# Substitutions in a minibinder against cytochrome c

The target was cytochrome c from Hyphomicrobiales: MKRTLFVAGLVAFGVTAAIAQSNKVEQRQALMKEMGAQSRTLGGMLRGQAPFDAAQVQAGLKVFAENAQKAGPLFTEDTKGAEKTAALPALWDSKAQFDSILAKFGQDAQAAMASIKDEATMKAELPKVLQNCGTCHQTFRKS

The starting design was an 80-residue minibinder: QYLYSREEQKEMLKMFKDFFEENEELSEEHGMDLSQFDEFEDSDEDSDEAYKMFEELMQKAFNAFFDYIEKEMDEFFDDD

In silico complex, binder last:
């Protein structure tokens, strides 16, 4: 019996690495989908399509703050060439700028949780939070 | 009495003015005239007519801004 643990170990190790790369791309896509759903809910309130709901505003801002912190570490170099990614290679060329925009977005969302109390403060403050989405996407996302 | 002070009105419109200056294609697509934002910012008039102008500018800005945000967010879902 000449079949060795080395062959089985190498195959298992290689499959584990491929699964880890795919998980990072899927995880950040899931984080973005959560934020998109919250953005549409909040946009509906801002446009008068749904009544103001302070609990929904707080919930959406919490998702923005949490997911902004979770997303940055998932953009590792080994995911730069992933076929399913919507991220442009420029993201990794300017990772510090990308991380800074994410940090500002999370900080702005957290500050808005403290400042938004009613429909008036939501209309004044929420667009500032959402502007960060456009800043990031214009630079680092495929059209 | 107005929902927002004159100072608050100027701050809210300034945020959108700065955004649309950085996104000129969006401003052109929605027919936004940024000189109206400048005219409001340069005026110290605090009247019913000035507040009506504020509300009209803000409505245009909300419409254009949230059309932009929806497009950005919908593109995430369409990529799947």
């Amino acid at each position: 019996m000449k079949r060795t643990l080395f062959v089985a170990g190498l195959v298992a190790f290689g499959v584990t690495a491929a699964i880890a790369q795919s998980n990072k791309v899927e995880q950040r896509q899931a984080l973005m989908k959560e934020m998109g759903a919250q953005s549409r809910t909040l946009g509906g309130m801002l446009r008068g399509q749904a009544p103001f709901d302070a609990a929904q505003v707080q919930a959406g801002l919490k998702v923005f703050a949490e997911n902004a912190q979770k997303a940055g570490p998932l953009f590792t170099e080994d995911t730069k060439g992933a076929e399913k990614t919507a991220a442009l290679p420029a993201l990794w060329d300017s990772k510090a700028q990308f991380d800074s925009i994410l940090a500002k977005f999370g900080q702005d969302a957290q500050a808005a949780m403290a400042s938004i109390k009613d429909e008036a403060t939501m209309k004044a403050e929420l667009p500032k939070v959402l502007q960060n989405c456009g800043t990031c996407h214009q630079t680092f996302r495929k059209s | 009495q107005y929902l927002y002070s004159r100072e608050e009105q100027k701050e809210m419109l300034k945020m959108f003015k700065d955004f649309f200056e950085e996104n000129e294609e969006l401003s052109e697509e929605h027919g936004m005239d940024l000189s109206q934002f400048d005219e409001f910012e340069d005026s110290d008039e605090d009247s019913d007519e000035a507040y009506k102008m504020f509300e009209e500018l803000m409505q245009k800005a909300f419409n254009a801004f949230f059309d932009y945000i929806e497009k950005e967010m919908d593109e995430f879902f369409d990529d799947d």

The site was a mostly helical surface of the target, with hydrophobic residues such as Met32, Leu46, Pro127 and Leu130 alongside the positively charged Arg40, Arg47 and Arg141. The binder met it chiefly with helix 4, joined by helix 1 and nearby loops. All structures and effects described here are model predictions, untested by experiment. Each round made one substitution in the baseline, the best design up to that point.

## M73T

M73T was predicted to be neutral. In binder helix 4, Met73 had packed against the target's Gly36, Ser39 and Cys133, whereas the shorter threonine reached only Ser39. Binder Asp80 also picked up a contact with target Arg28. The starting design remained the baseline.

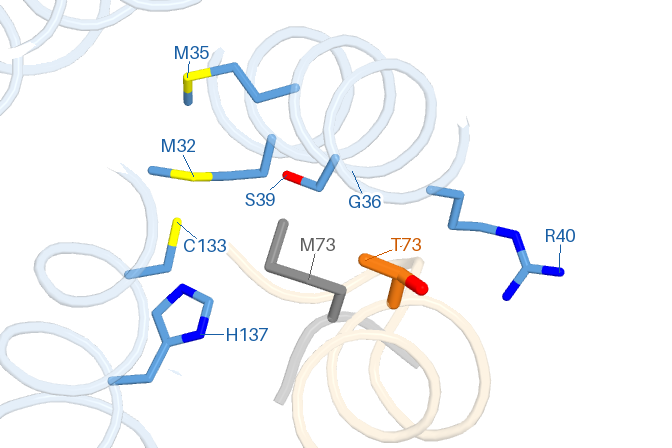
M73T near target Gly36, Ser39 and Cys133, with the old side chain in gray, the new one in orange and target residues in blue. Here and below, any dashes link polar atoms that lie close in one sampled model; the text counts only contacts that most of the models share.

## L3W

Computed binding held level with L3W, which was set aside. Leucine and tryptophan both rested on target Ala120 from the binder's N-terminal loop, so the larger ring found no new partner. Elsewhere, binder Glu72 lost its contacts with target His137, and binder Glu75 lost its backbone hydrogen bond to target Arg141.

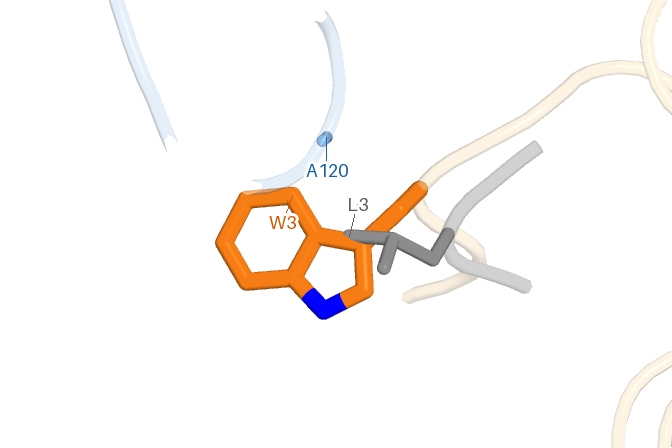
L3W beside target Ala120.

## E70D

E70D was also computed to be neutral and was not kept. Aspartate is shorter than glutamate but equally charged, and it preserved the salt bridge from helix 4 to target Arg47. Binder Glu72 stopped packing against target His137.

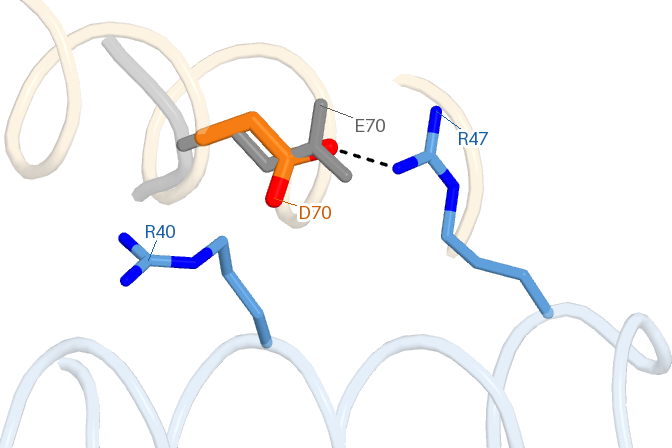
E70D with target Arg40 and Arg47.

## F62Y

F62Y left predicted binding about the same, and the baseline stood. Phe62, in binder helix 4, had lain against the target's Leu46 and Lys123. Tyrosine gave up Leu46, kept Lys123, reached Pro127 and hydrogen-bonded to the Lys123 backbone. The gains and loss may have offset one another.

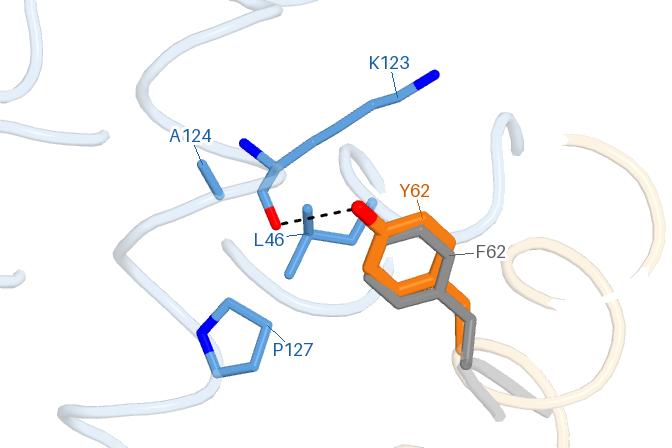
F62Y among target Leu46, Lys123, Ala124 and Pro127.

## Y4N

Y4N was predicted to be deleterious and was rejected. From the binder's N-terminal loop, Tyr4 had packed against target Ala120 and hydrogen-bonded to its backbone. With asparagine, the complex could not be modelled confidently. Asparagine can form hydrogen bonds too, but probably lacked the reach and packing surface needed here.

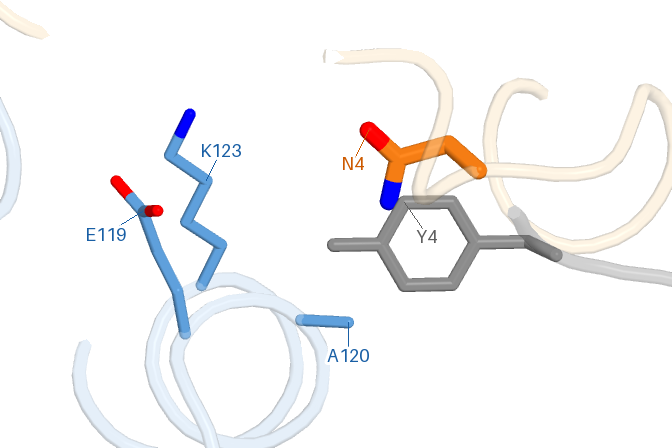
Y4N near target Glu119, Ala120 and Lys123.

## M12L

Computed binding went down with M12L, so methionine stayed. Met12, in binder helix 1, had rested on the target's Lys123 and Ala124, while the leucine variant yielded no reliable binding geometry. Both residues are hydrophobic, which suggests that methionine's flexible, unbranched shape mattered.

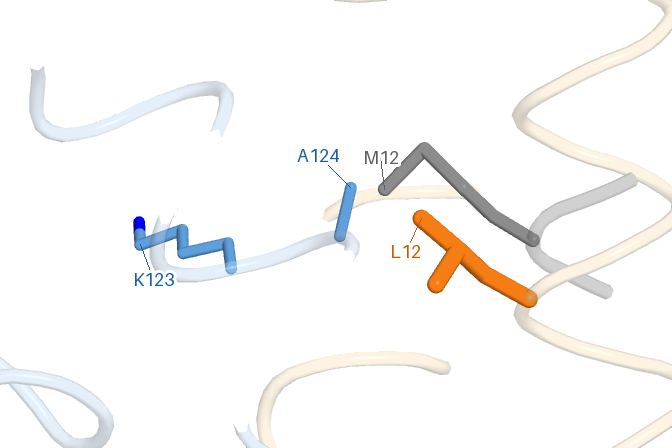
M12L with target Lys123 and Ala124.

## F76M

The prediction for F76M was neutral, and it was not adopted. Near the end of binder helix 4, Phe76 had packed against the target's Met32, His137 and Arg141. Methionine made no lasting contact, and the contacts do not explain why that loss was tolerated.

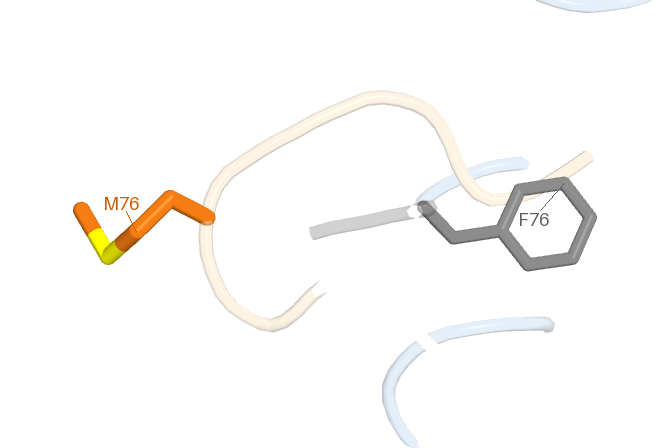
F76M, with the old binder overlaid on the new pose and no target residue close enough to draw.

## N23Y

N23Y made no appreciable difference to computed binding and was left out. Asn23, in a binder loop, had hydrogen-bonded to target Gln138. Tyrosine also formed a hydrogen bond there and added packing against the same residue, evidently to little effect.

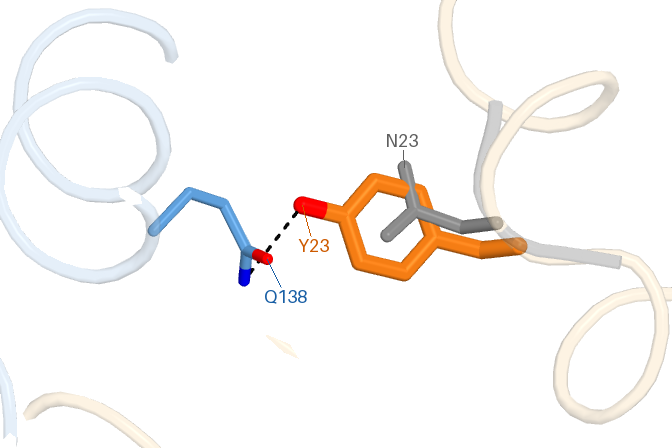
N23Y beside target Gln138, with the old binder overlaid on the new pose.

## N23S

N23S was likewise predicted to be neutral, leaving the baseline unchanged. Serine lost the link to target Gln138, as did binder Tyr68. Packing shifted too: binder Glu70 and Phe76 gained target Arg40 and Ala86, respectively, while binder Ile69 and Phe77 lost target Leu130 and Gly36. With asparagine, tyrosine and serine faring alike, the hydrogen bond from position 23 appeared dispensable.

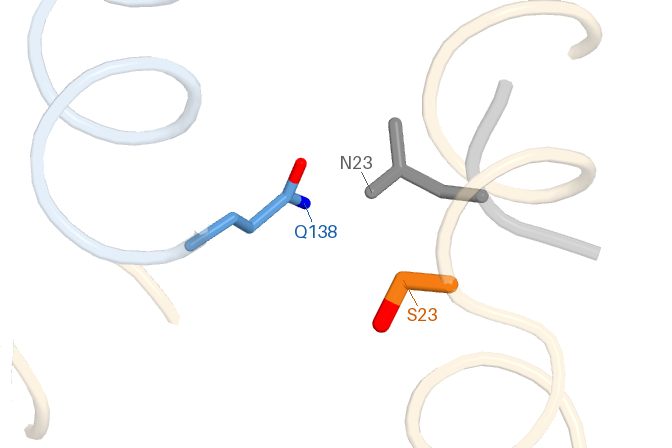
N23S near target Gln138.

## M15F

M15F was predicted to be beneficial and became the new baseline. Met15, in binder helix 1, had touched only target Pro127, whereas phenylalanine spread across Pro127, Lys128 and Gln131. Its flat ring probably covered the proline and the neighboring side-chain carbons more fully. Farther away, binder Glu72 traded its earlier contacts with target His137 for a backbone hydrogen bond, and binder Glu75 lost its backbone hydrogen bond to target Arg141.

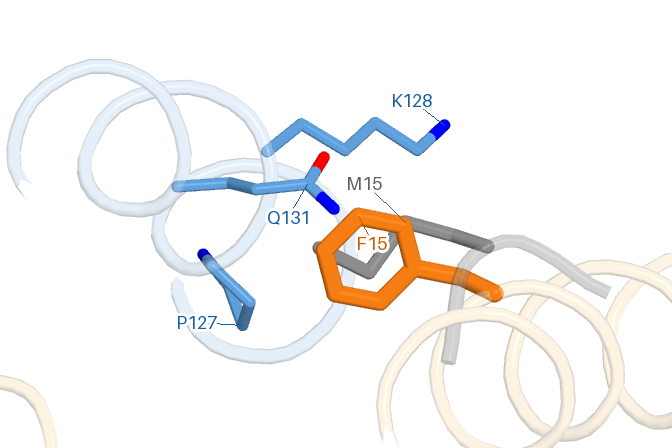
M15F against target Pro127, Lys128 and Gln131.

## D80Q

Computed binding went up with D80Q, which joined M15F in the baseline. Neither residue at the binder's C-terminus touched the target consistently, although binder Glu72 regained its packing against target His137. Removing a negative charge from this acidic tail may have helped indirectly, but the contacts give no clear explanation.

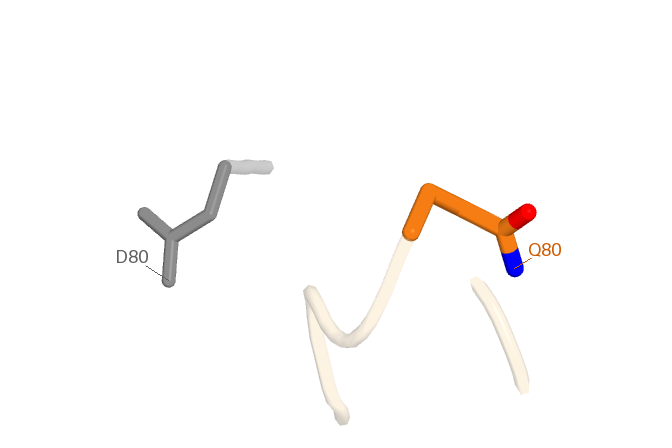
D80Q, with the old binder overlaid on the new pose and no target residue close enough to draw.

## Y68D

Y68D was computed to be unfavorable and was discarded. Tyr68, in binder helix 4, had packed against the target's Gly134 and Gln138, hydrogen-bonding to the backbone of the former and also to the latter. Aspartate kept none of this, and binder Ile69 lost target Leu130. Glycine leaves room for a ring to lie close to a helix, a space the short, charged aspartate probably could not fill.

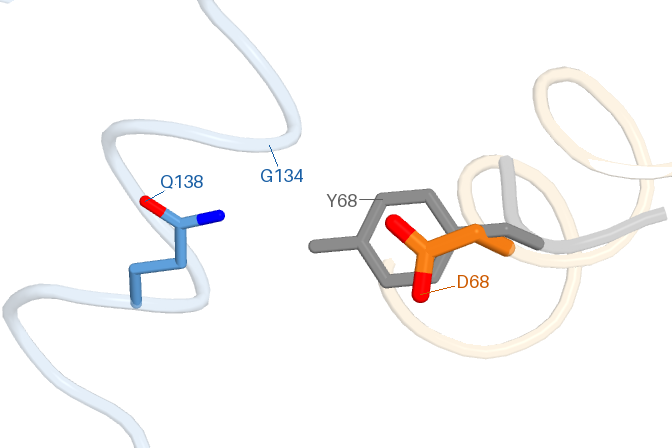
Y68D with target Gly134 and Gln138.

## Q59W

Predicted binding fell sharply with Q59W, and glutamine was retained. Gln59, in binder helix 4, had only grazed the target's Leu46 and Arg47, yet the tryptophan variant could not be placed on the target with confidence. The bulky ring may have crowded the interface or disturbed the binder's own packing.

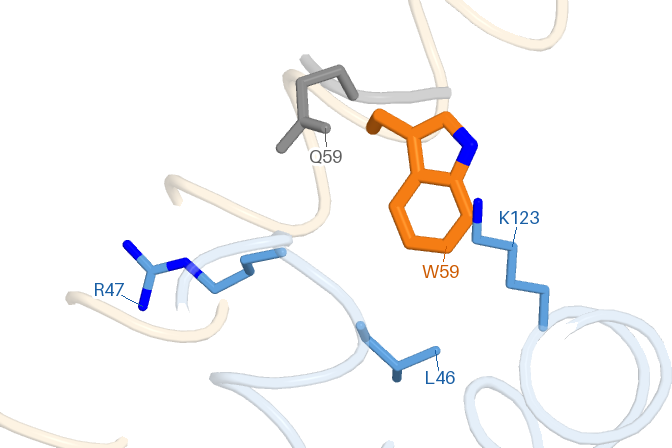
Q59W near target Leu46, Arg47 and Lys123.

## F66M

F66M was computed to be favorable and was carried forward with M15F/D80Q. From binder helix 4, both phenylalanine and methionine packed against the target's Gly43, Leu46, Arg47 and Leu130. The unchanged partners do not explain the gain, though a flexible chain may have fitted between them more comfortably than a rigid ring.

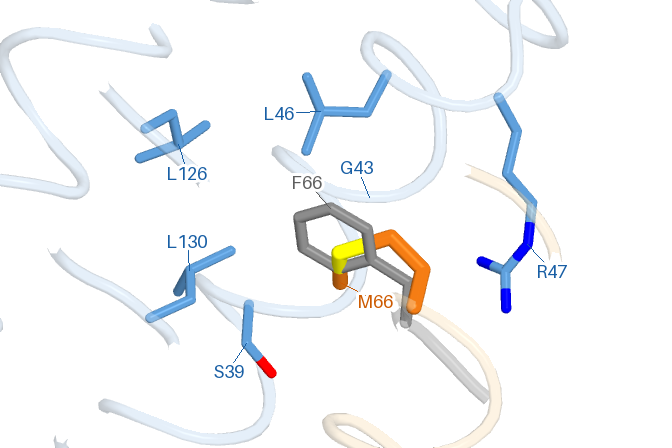
F66M among target Gly43, Leu46, Arg47 and Leu130.

## F77W

F77W was predicted to be neutral and was not taken up. At the end of binder helix 4, tryptophan lay against the target's Met32 and Lys33, just as phenylalanine did in the baseline. Binder Glu72 gained a salt bridge with target Arg141, without an overall advantage.

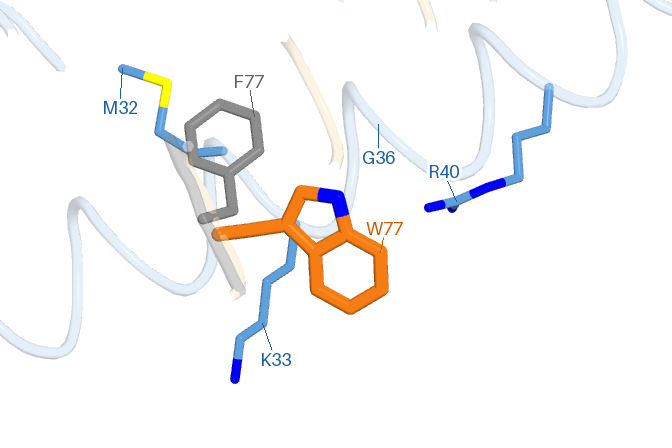
F77W beside target Met32 and Lys33.

## D44E

Computed binding stayed about level with D44E, so aspartate remained. The substitution conserved the charge in a binder loop where neither residue held a contact with the target. Elsewhere, binder Glu75 lost its backbone hydrogen bond to target Arg141.

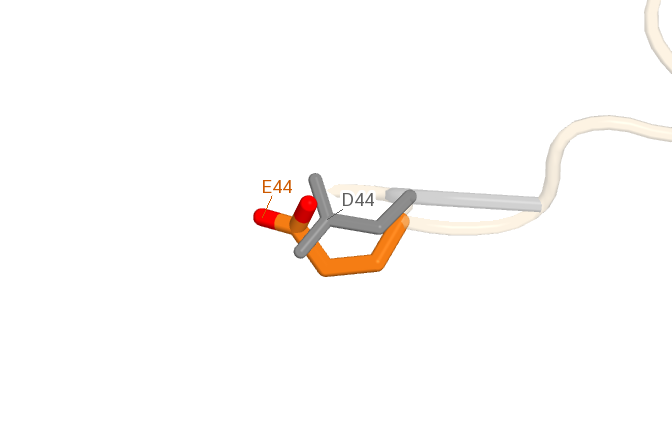
D44E, with no target residue close enough to draw.

## The final design and what the target favors

The best design carried M15F/F66M/D80Q and had a confidently modelled interface, with predicted binding far better than at the start.

Its sequence was: QYLYSREEQKEMLKFFKDFFEENEELSEEHGMDLSQFDEFEDSDEDSDEAYKMFEELMQKAFNAFMDYIEKEMDEFFDDQ

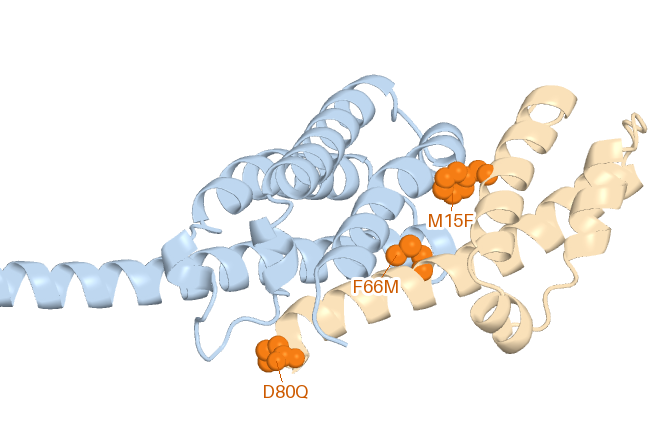
The final complex, with the target in pale blue, the binder in pale orange and the substituted side chains as orange spheres.

The predictions favored hydrophobic coverage of the target's Leu46, Pro127 and Leu130, supplied by binder Phe15, Phe16, Phe62, Phe65, Met66 and Ile69. Shape appeared to matter, since phenylalanine was preferred to methionine at position 15 and the reverse held at 66. The models also favored keeping flexible Met12 against target Lys123 and Ala124, and tyrosines at binder positions 4 and 68, which combined packing with hydrogen bonds at target Ala120 and Gln138, respectively.

Acidic binder residues complemented the target's arginines: Asp67 and Glu70 paired with Arg47, Asp74 with Arg40, and Glu75 with Arg141. These charges were never removed, so their individual worth remained unknown. Uncharged glutamine was preferred to aspartate at binder position 80, while positions 3, 23, 44, 62, 70, 73, 76 and 77 tolerated the substitutions tried.

The predictions argued against short polar or charged replacements for binder Tyr4 and Tyr68, and against branched leucine at position 12. Most strongly, they disfavored bulky tryptophan at binder position 59, where the final design's glutamine hydrogen-bonded to the backbone of target Arg47.